# Fitting a minibinder to ribonuclease VapC

A phenylalanine sits on a loop of ribonuclease VapC from Alphaproteobacteria, at a site that mixes hydrophobic and charged side chains. We follow a 77-residue minibinder as it is mutated against this surface. Every structure and binding effect here, however plausible, is computed rather than measured.

Target sequence: MIIVVDPSVAIKWFVEEPLRPQARSLLADRHELIAPDILIAGVAELAWKKVTRGEISAEQAEPIVRNIALPAFISAFVESPRLRSRAFTIALQCGRPVHDCFYAACAEAAAAPLVSTDETFLQALRLEGIDLRSVPLARVHELTGA

Starting binder: PSEEIVKKNIKFGKKLIELYRKGKSDEELLKEIEEFLKTEDGKSLAKVYDAELVLTFVRKLGKKGEITEEELKIFAS

Structure prediction before any mutation:
């Protein structure tokens, strides 16, 4: 199964936070994880924020940023130039930041579910009738059967 | 980590994959992983992964026919 993930999900592979087992269940061999290429910047920003907040050390954060690009985590990245127009249209329609909407555009383009911890964002997509399956990380077992 | 430590970590990852393919249980594999992560050679890997995440990748790679050098870099961290 192809699944789109965002930084809020991916960071939990490395950092002990609520829902880490659910995020790690997506790394199963029967799944293929994809994301827009801006995922790398998004994960780096979250890791940086966790360092500045004292939640993790710089020594803990550096390998997270290095390893997120490895194929064992993300099988393929979708180039943000390919997603730019649709992401912007979704953002205008849903009243949501364009950065978030790249993940929705990616999921739509791949005909794949989007998994995120941002339930408000996922609800906005559903309310505006964006044609993609959005799954909160807390309910990822409904998608994967795990 | 030094080139020598990276090489040892990749060799350990390959050993785990062989053990998985030979039918070693998750419990046996976790024990091997936990012991390695406590060693001097495994310290750099332990900064990134716990034993359960290492086992997840051992199962994932162990089910594939061929494993690329790029995929093995997960053990190089």
């Amino acid at each position: 199964m192809i699944i789109v993930v965002d930084p809020s999900v991916a960071i939990k592979w490395f950092v002990e936070e609520p829902l880490r087992p659910q995020a790690r269940s997506l790394l199963a061999d029967r799944h293929e994880l994809i994301a827009p290429d801006i995922l790398i910047a998004g994960v780096a920003e979250l890791a940086w924020k966790k360092v500045t907040r004292g939640e993790i050390s710089a020594e803990q954060a550096e390998p997270i940023v290095r390893n997120i690009a490895l194929p064992a985590f993300i099988s393929a990245f979708v180039e943000s130039p390919r997603l730019r127009s649709r992401a912007f249209t979704i953002a205008l329609q849903c009243g949501r930041p364009v950065h978030d909407c790249f993940y929705a555009a990616c999921a739509e383009a791949a005909a794949a579910p989007l998994v995120s911890t941002d339930e408000t964002f996922l609800q906005a997509l559903r309310l505006e009738g964006i044609d993609l399956r959005s799954v909160p990380l807390a309910r990822v077992h409904e998608l994967t059967g795990a | 980590p030094s080139e020598e430590i990276v090489k040892k970590n990749i060799k350990f990852g390959k050993k785990l994959i062989e053990l998985y393919r030979k039918g070693k249980s998750d419990e046996e594999l976790l024990k091997e992983i936990e012991e390695f992560l406590k060693t001097e050679d495994g310290k750099s890997l332990a900064k990134v992964y716990d034993a359960e995440l290492v086992l997840t990748f051992v199962r994932k790679l162990g089910k594939k026919g061929e494993i690329t050098e790029e995929e093995l870099k997960i053990f190089a961290s």

Each design is made from, and compared with, the best so far, called the reference.

## Design 1: L53D

Due to L to D at position 53, the predicted interaction is severely undermined. The leucine, on binder helix 4, rests against target R24; with aspartate, no reliable complex emerges. An acid might seem to suit arginine, but nonpolar contact probably matters more here.

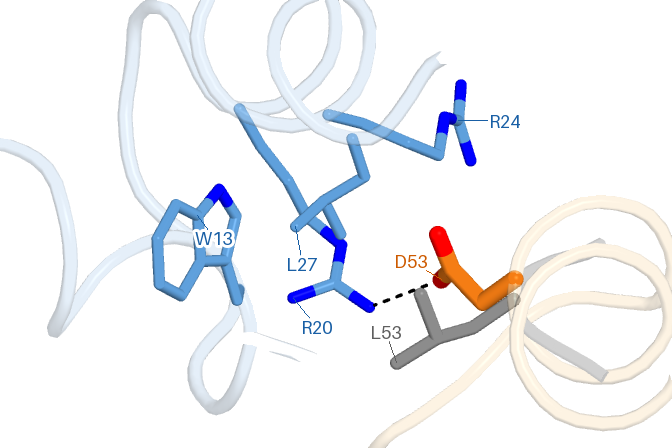
L53D near target W13, R20, R24 and L27, with the old side chain gray, the new one orange and target residues blue. These views use one predicted model apiece and draw its polar contacts as dashes; the text follows the consensus of the predictions, so the two can differ.

## Design 2: K60V

With K to V at position 60, predicted binding trails the reference. This helix 4 lysine touches target D29 and hydrogen-bonds to the backbone of A72. Valine may be too short, though the variant's placement is too uncertain to tell.

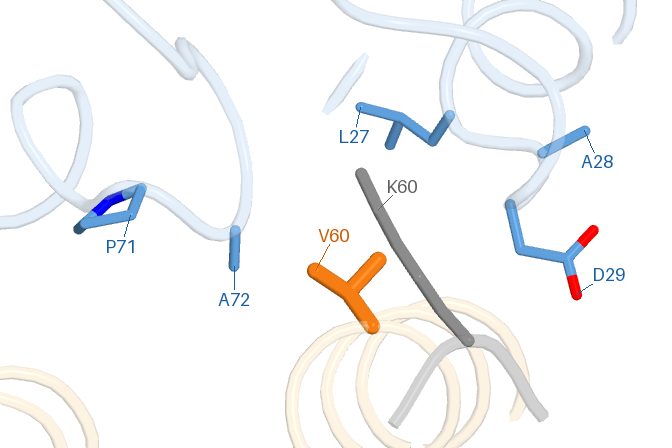
K60V beside target L27, D29 and A72.

## Design 3: D50V

With D to V at position 50, the modelled grip loosens greatly. The loop aspartate forms salt bridges with target R20 and R24. Valine cannot pair with them, which may explain why the binder finds no dependable placement.

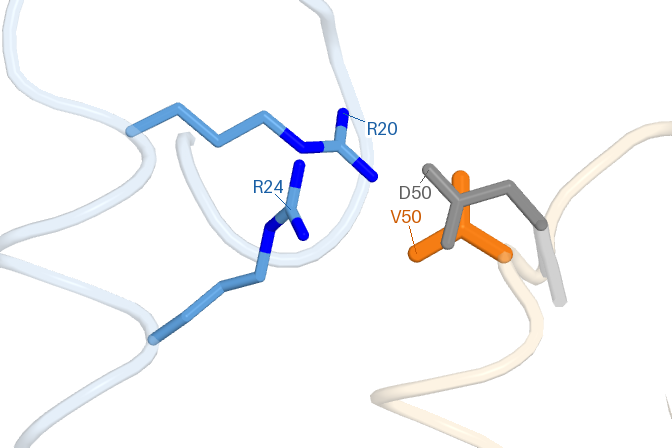
D50V beside target R20 and R24.

## Design 4: Y49Q, E71V, I74V

The variant with Y to Q at position 49, E to V at 71 and I to V at 74 is expected to bind far less tightly. Loop residue Y49 lies against target F14 and F73 and hydrogen-bonds to N67. On helix 5, E71 meets target P71, and I74 meets target A72 and F73. Losing the aromatic ring is a plausible cause, but the new contacts are uncertain and no mutation is isolated.

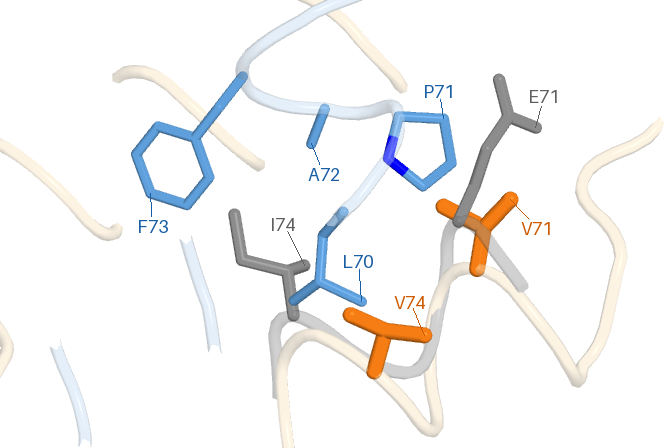
I74V and E71V laid onto the earlier pose, near target P71, A72 and F73.

## Design 5: K47I

For K to I at position 47, predicted affinity goes up, making this the reference. The helix 3 residue trades a salt bridge with target E59 for packing against Q60. Elsewhere, binder L53 gains target F14 and F73, while binder F57 loses F73 and K60 loses its backbone hydrogen bond. Nonpolar packing may be worth more here than an ion pair that competes with water.

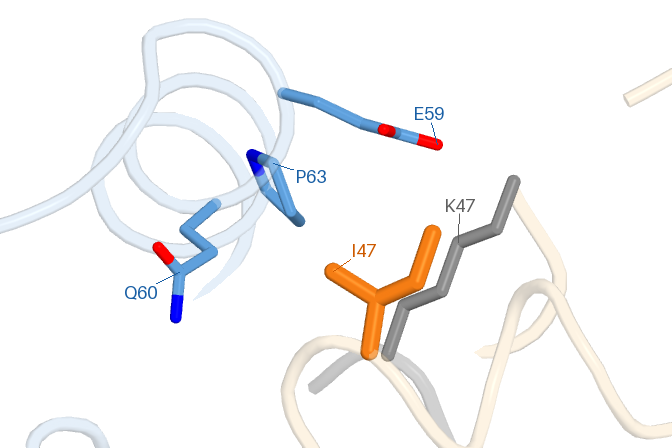
K47I beside target E59, Q60 and P63.

## Design 6: E70L

Due to E to L at position 70, the computed interaction is undermined. Neither side chain keeps steady contact with the target from helix 5. Binder Y49 loses target F73, but the local contacts do not explain why.

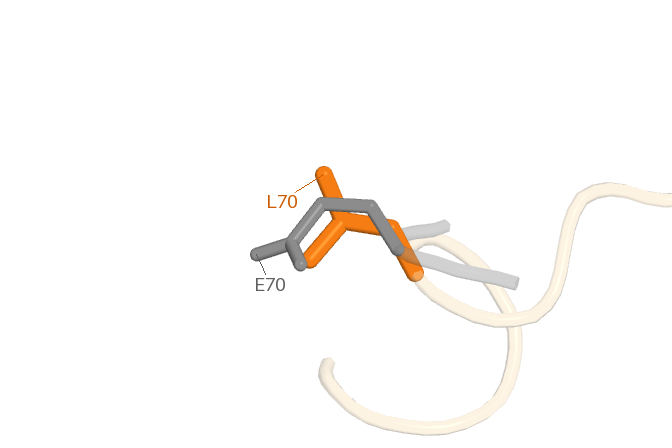
E70L, with no target residue close enough to draw.

## Design 7: I47L, D50E, E71W, I74T

With I to L at position 47, D to E at 50, E to W at 71 and I to T at 74, predicted binding trails far behind the reference. Beforehand, binder E71 touches target L70 and P71, and binder I74 touches target R66, N67 and L70; afterwards, the arrangement is unclear. A longer acid might fit the target arginines poorly, or tryptophan might crowd the interface.

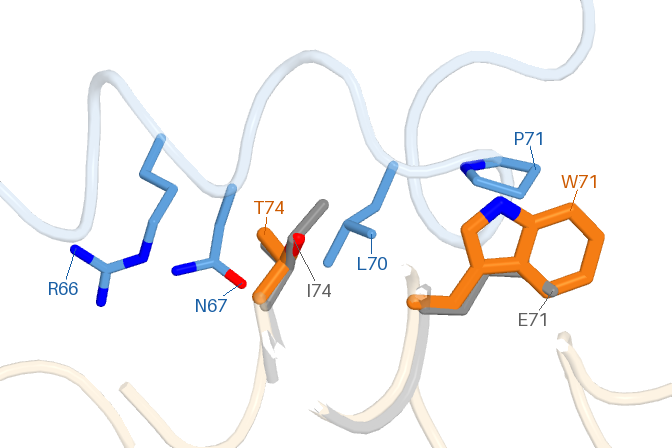
I74T and E71W near target R66, N67, L70 and P71.

## Design 8: Y49E, D50N, L53D, K63H

With Y to E at position 49, D to N at 50, L to D at 53 and K to H at 63, the modelled grip loosens sharply. Acids replace side chains that cover target F73, and the charged partners of target R20, R24 and D29 are replaced too. Any of these could explain the lack of a convincing complex.

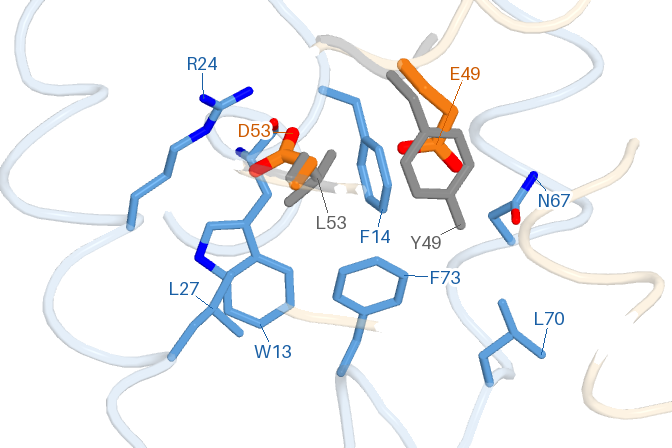
L53D and Y49E laid onto the earlier pose, near target F14, R24, N67 and F73.

## Design 9: D50S

Taken alone, D to S at position 50 is expected to weaken binding greatly. The binder cannot be placed reliably. Serine is small and polar but uncharged, suggesting that polarity alone does not satisfy target R20 and R24.

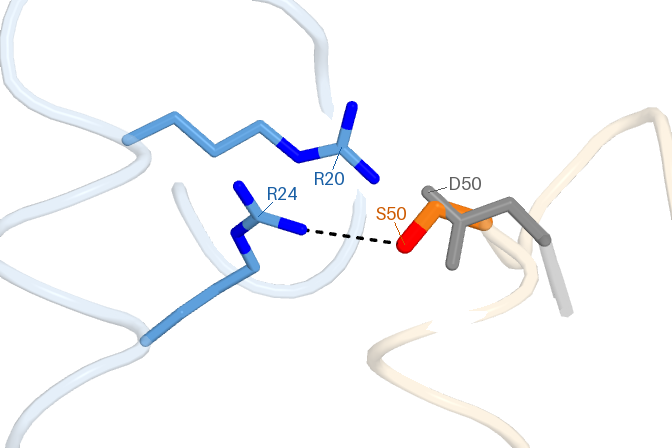
D50S beside target R20 and R24.

## Design 10: I74V

For I to V at position 74, predicted affinity rises, and the mutation is kept. The residue moves from target R66, N67 and L70 to A72 and F73. Binder Y49 and F57 regain target F14 and F73 respectively, though binder L53 loses both. The smaller side chain may let helix 5 settle against the target loop. Design 4 includes this same mutation, showing how a group can hide a useful change.

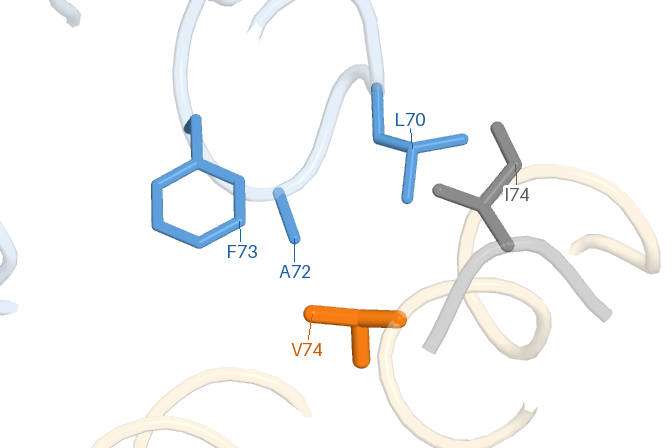
I74V near target L70, A72 and F73, with the old binder laid onto the new pose.

## Design 11: I5T, F57L, E70L, E71D

Due to I to T at position 5, F to L at 57, E to L at 70 and E to D at 71, the predicted interaction is reinforced, and all four carry forward. Position 5, on helix 1, has no lasting target contact. Binder L57 keeps target F73 but releases A72, and binder D71 only grazes target P71. Binder L70 now nestles against target L70 and P71, while binder V74 shifts to target L70. This hydrophobic cluster may help, but E70L alone fares worse in design 6, so the credit stays with the combination.

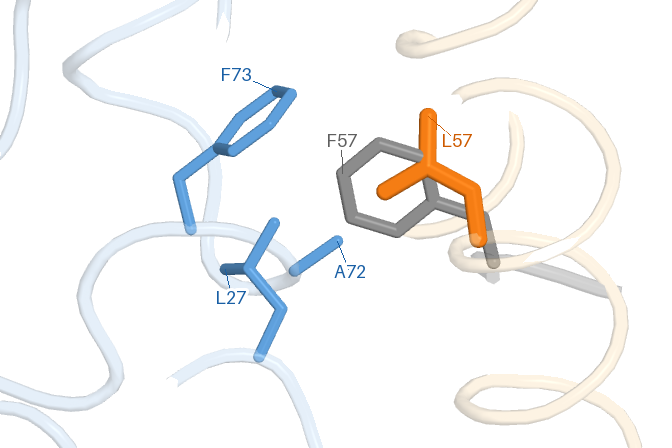
F57L beside target L27, A72 and F73.

## Design 12: S77N

With S to N at position 77, predicted binding resembles that of the reference, which stays. Either polar side chain hydrogen-bonds to target R66 from the binder's C-terminus.

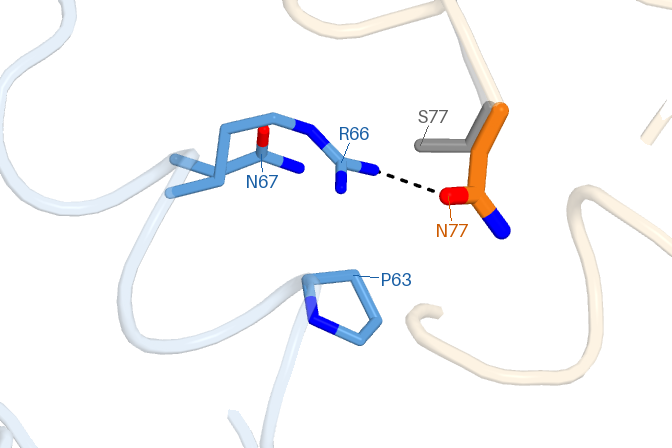
S77N beside target P63, R66 and N67.

## Design 13: T56I, K63S, S77N

With T to I at position 56, K to S at 63 and S to N at 77, the modelled grip tightens, giving a new reference. On helix 4, I56 keeps threonine's contact with target L27 and adds R24, while binder E52 gains a salt bridge to that arginine. Binder S63 gives up the bridge to target D29. Since S77N alone changes little, fuller engagement of R24 is a plausible cause, though positions 56 and 63 are not separated.

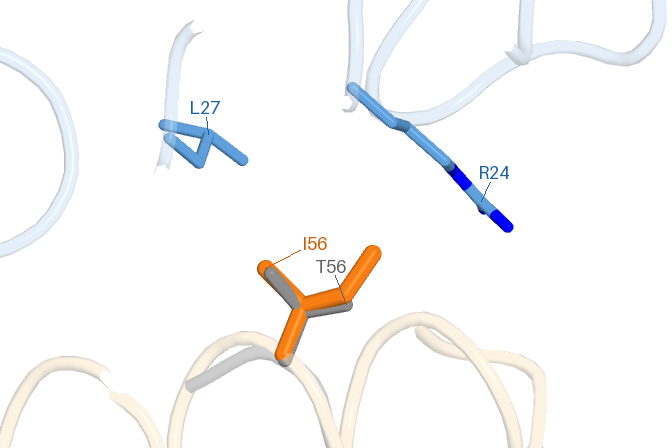
T56I beside target R24 and L27.

## Design 14: K60I, S63K, V74Y

The variant with K to I at position 60, S to K at 63 and V to Y at 74 is expected to bind much less tightly. Binder K63 restores the bridge to target D29, and Y74 spreads across target L70, A72 and F73. However, position 60 loses a hydrogen bond to the backbone of target L27, and binder Y49 loses target F73. The bulky new tyrosine may displace more valuable packing.

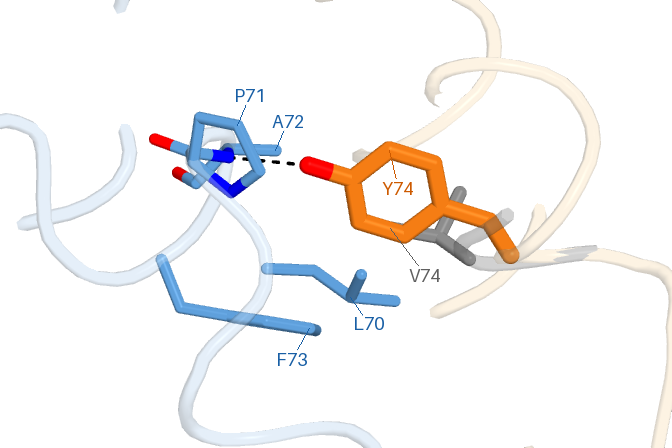
V74Y beside target L70, P71, A72 and F73.

## Design 15: D50S, E52D, V74T, N77A

For D to S at position 50, E to D at 52, V to T at 74 and N to A at 77, predicted affinity falls steeply. Binder S50 offers target R24 only a hydrogen bond, and the shorter D52 scarcely reaches it. Binder T74 moves to target A72, and A77 loses the hydrogen bond to target R66. Given design 9, D50S could be enough to explain the drop.

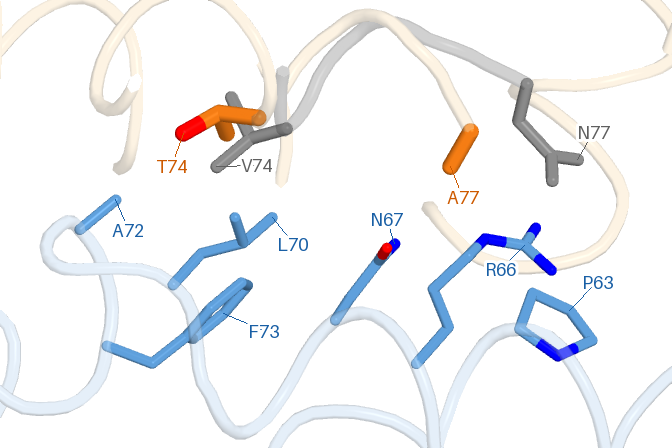
V74T and N77A near target R66, N67, L70 and A72.

## Design 16: L53V, L70S, A76R

Due to L to V at position 53, L to S at 70 and A to R at 76, the computed interaction is badly undermined. Binder V53 contacts target R24, but S70 largely abandons target L70 and P71, and position 76 loses its backbone hydrogen bond to target R66. These losses may unfasten the binder's C-terminal end.

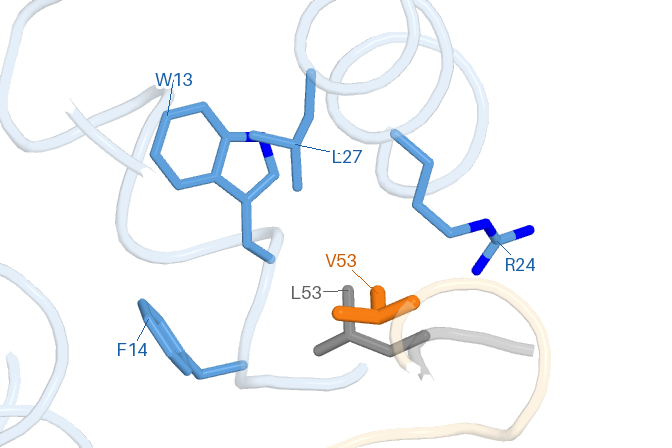
L53V beside target W13, F14, R24 and L27.

## Design 17: E18D, L57P, S63A

With E to D at position 18, L to P at 57 and S to A at 63, predicted binding falls far short of the reference. Of the replaced residues, only L57 steadily touches the target, at F73. Proline lacks the backbone hydrogen a helix needs, so distortion of helix 4 probably explains why no clear complex forms in the model.

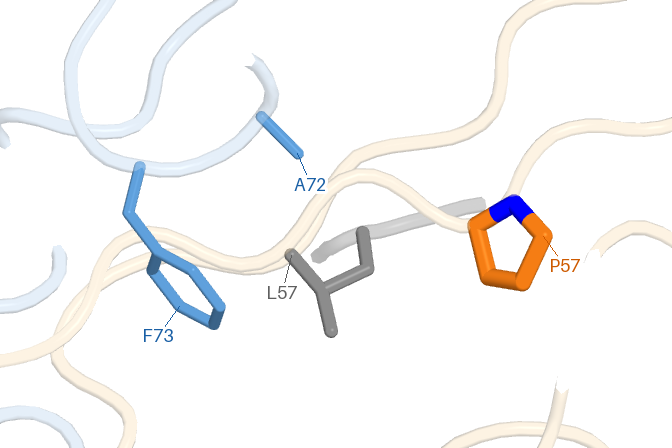
L57P laid onto the earlier pose, near target A72 and F73.

## Design 18: V48M, K60I, A76E

With V to M at position 48, K to I at 60 and A to E at 76, the modelled grip stays about the same, and the reference stands. On helix 3, M48 keeps target P63 but loses F14. Hydrogen bonds to target L27 and R66 disappear, while binder I60 leans on target L27 and binder S63 hydrogen-bonds to target R30. Gains and losses may cancel.

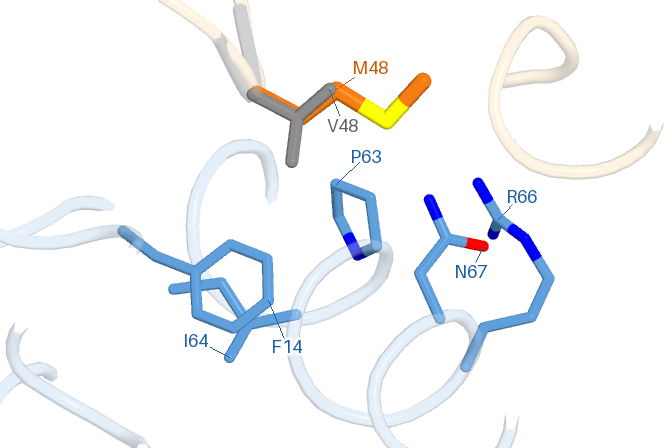
V48M near target F14, P63 and I64.

## Design 19: E52D, I56V, A76F

The variant with E to D at position 52, I to V at 56 and A to F at 76 is expected to bind far less tightly. Both shortened side chains withdraw from target R24. Position 76 loses its backbone bond to target R66, although binder N77 forms one, and binder V48 loses target F14. Uncovering R24 plausibly contributes.

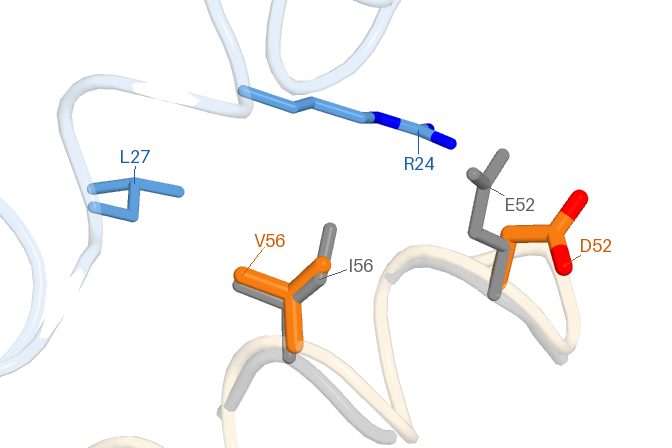
I56V and E52D beside target R24 and L27.

## What this target wants

The best overall is design 13, predicted to bind far better than the start. It carries I5T, K47I, T56I, F57L, K63S, E70L, E71D, I74V and S77N.

Final binder: PSEETVKKNIKFGKKLIELYRKGKSDEELLKEIEEFLKTEDGKSLAIVYDAELVLILVRKLGSKGEITELDLKVFAN

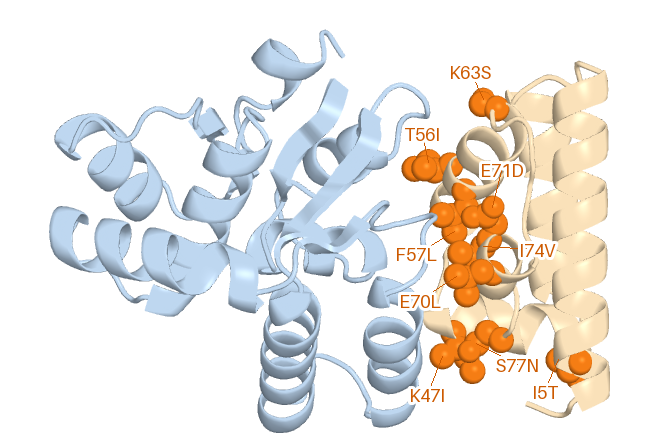
The final complex, with the target pale blue, the binder pale orange and side chains that differ from the start as orange spheres.

The predictions favor aspartate at binder position 50, paired with target R20 and R24, and side chains long enough to reach R24 nearby: glutamate at 52 and isoleucine at 56. They also favor hydrophobic coverage, with binder I47 against target E59 and Q60, binder V48, Y49 and L57 over the target's F14 and F73 patch, and binder L70 and a compact V74 around target L70. At the edges, binder K60 hydrogen-bonds to the target backbone, and serine or asparagine at 77 serves target R66.

They disfavor removing the charge at 50, placing aspartate at 53 or shortening 60 to valine. Evidence from combined mutations also counts against proline in helix 4, polar replacements for Y49, and tyrosine or threonine at 74. The salt bridges to target E59 and D29 appear dispensable, while those to R20 and R24 are the ones the predictions favor keeping.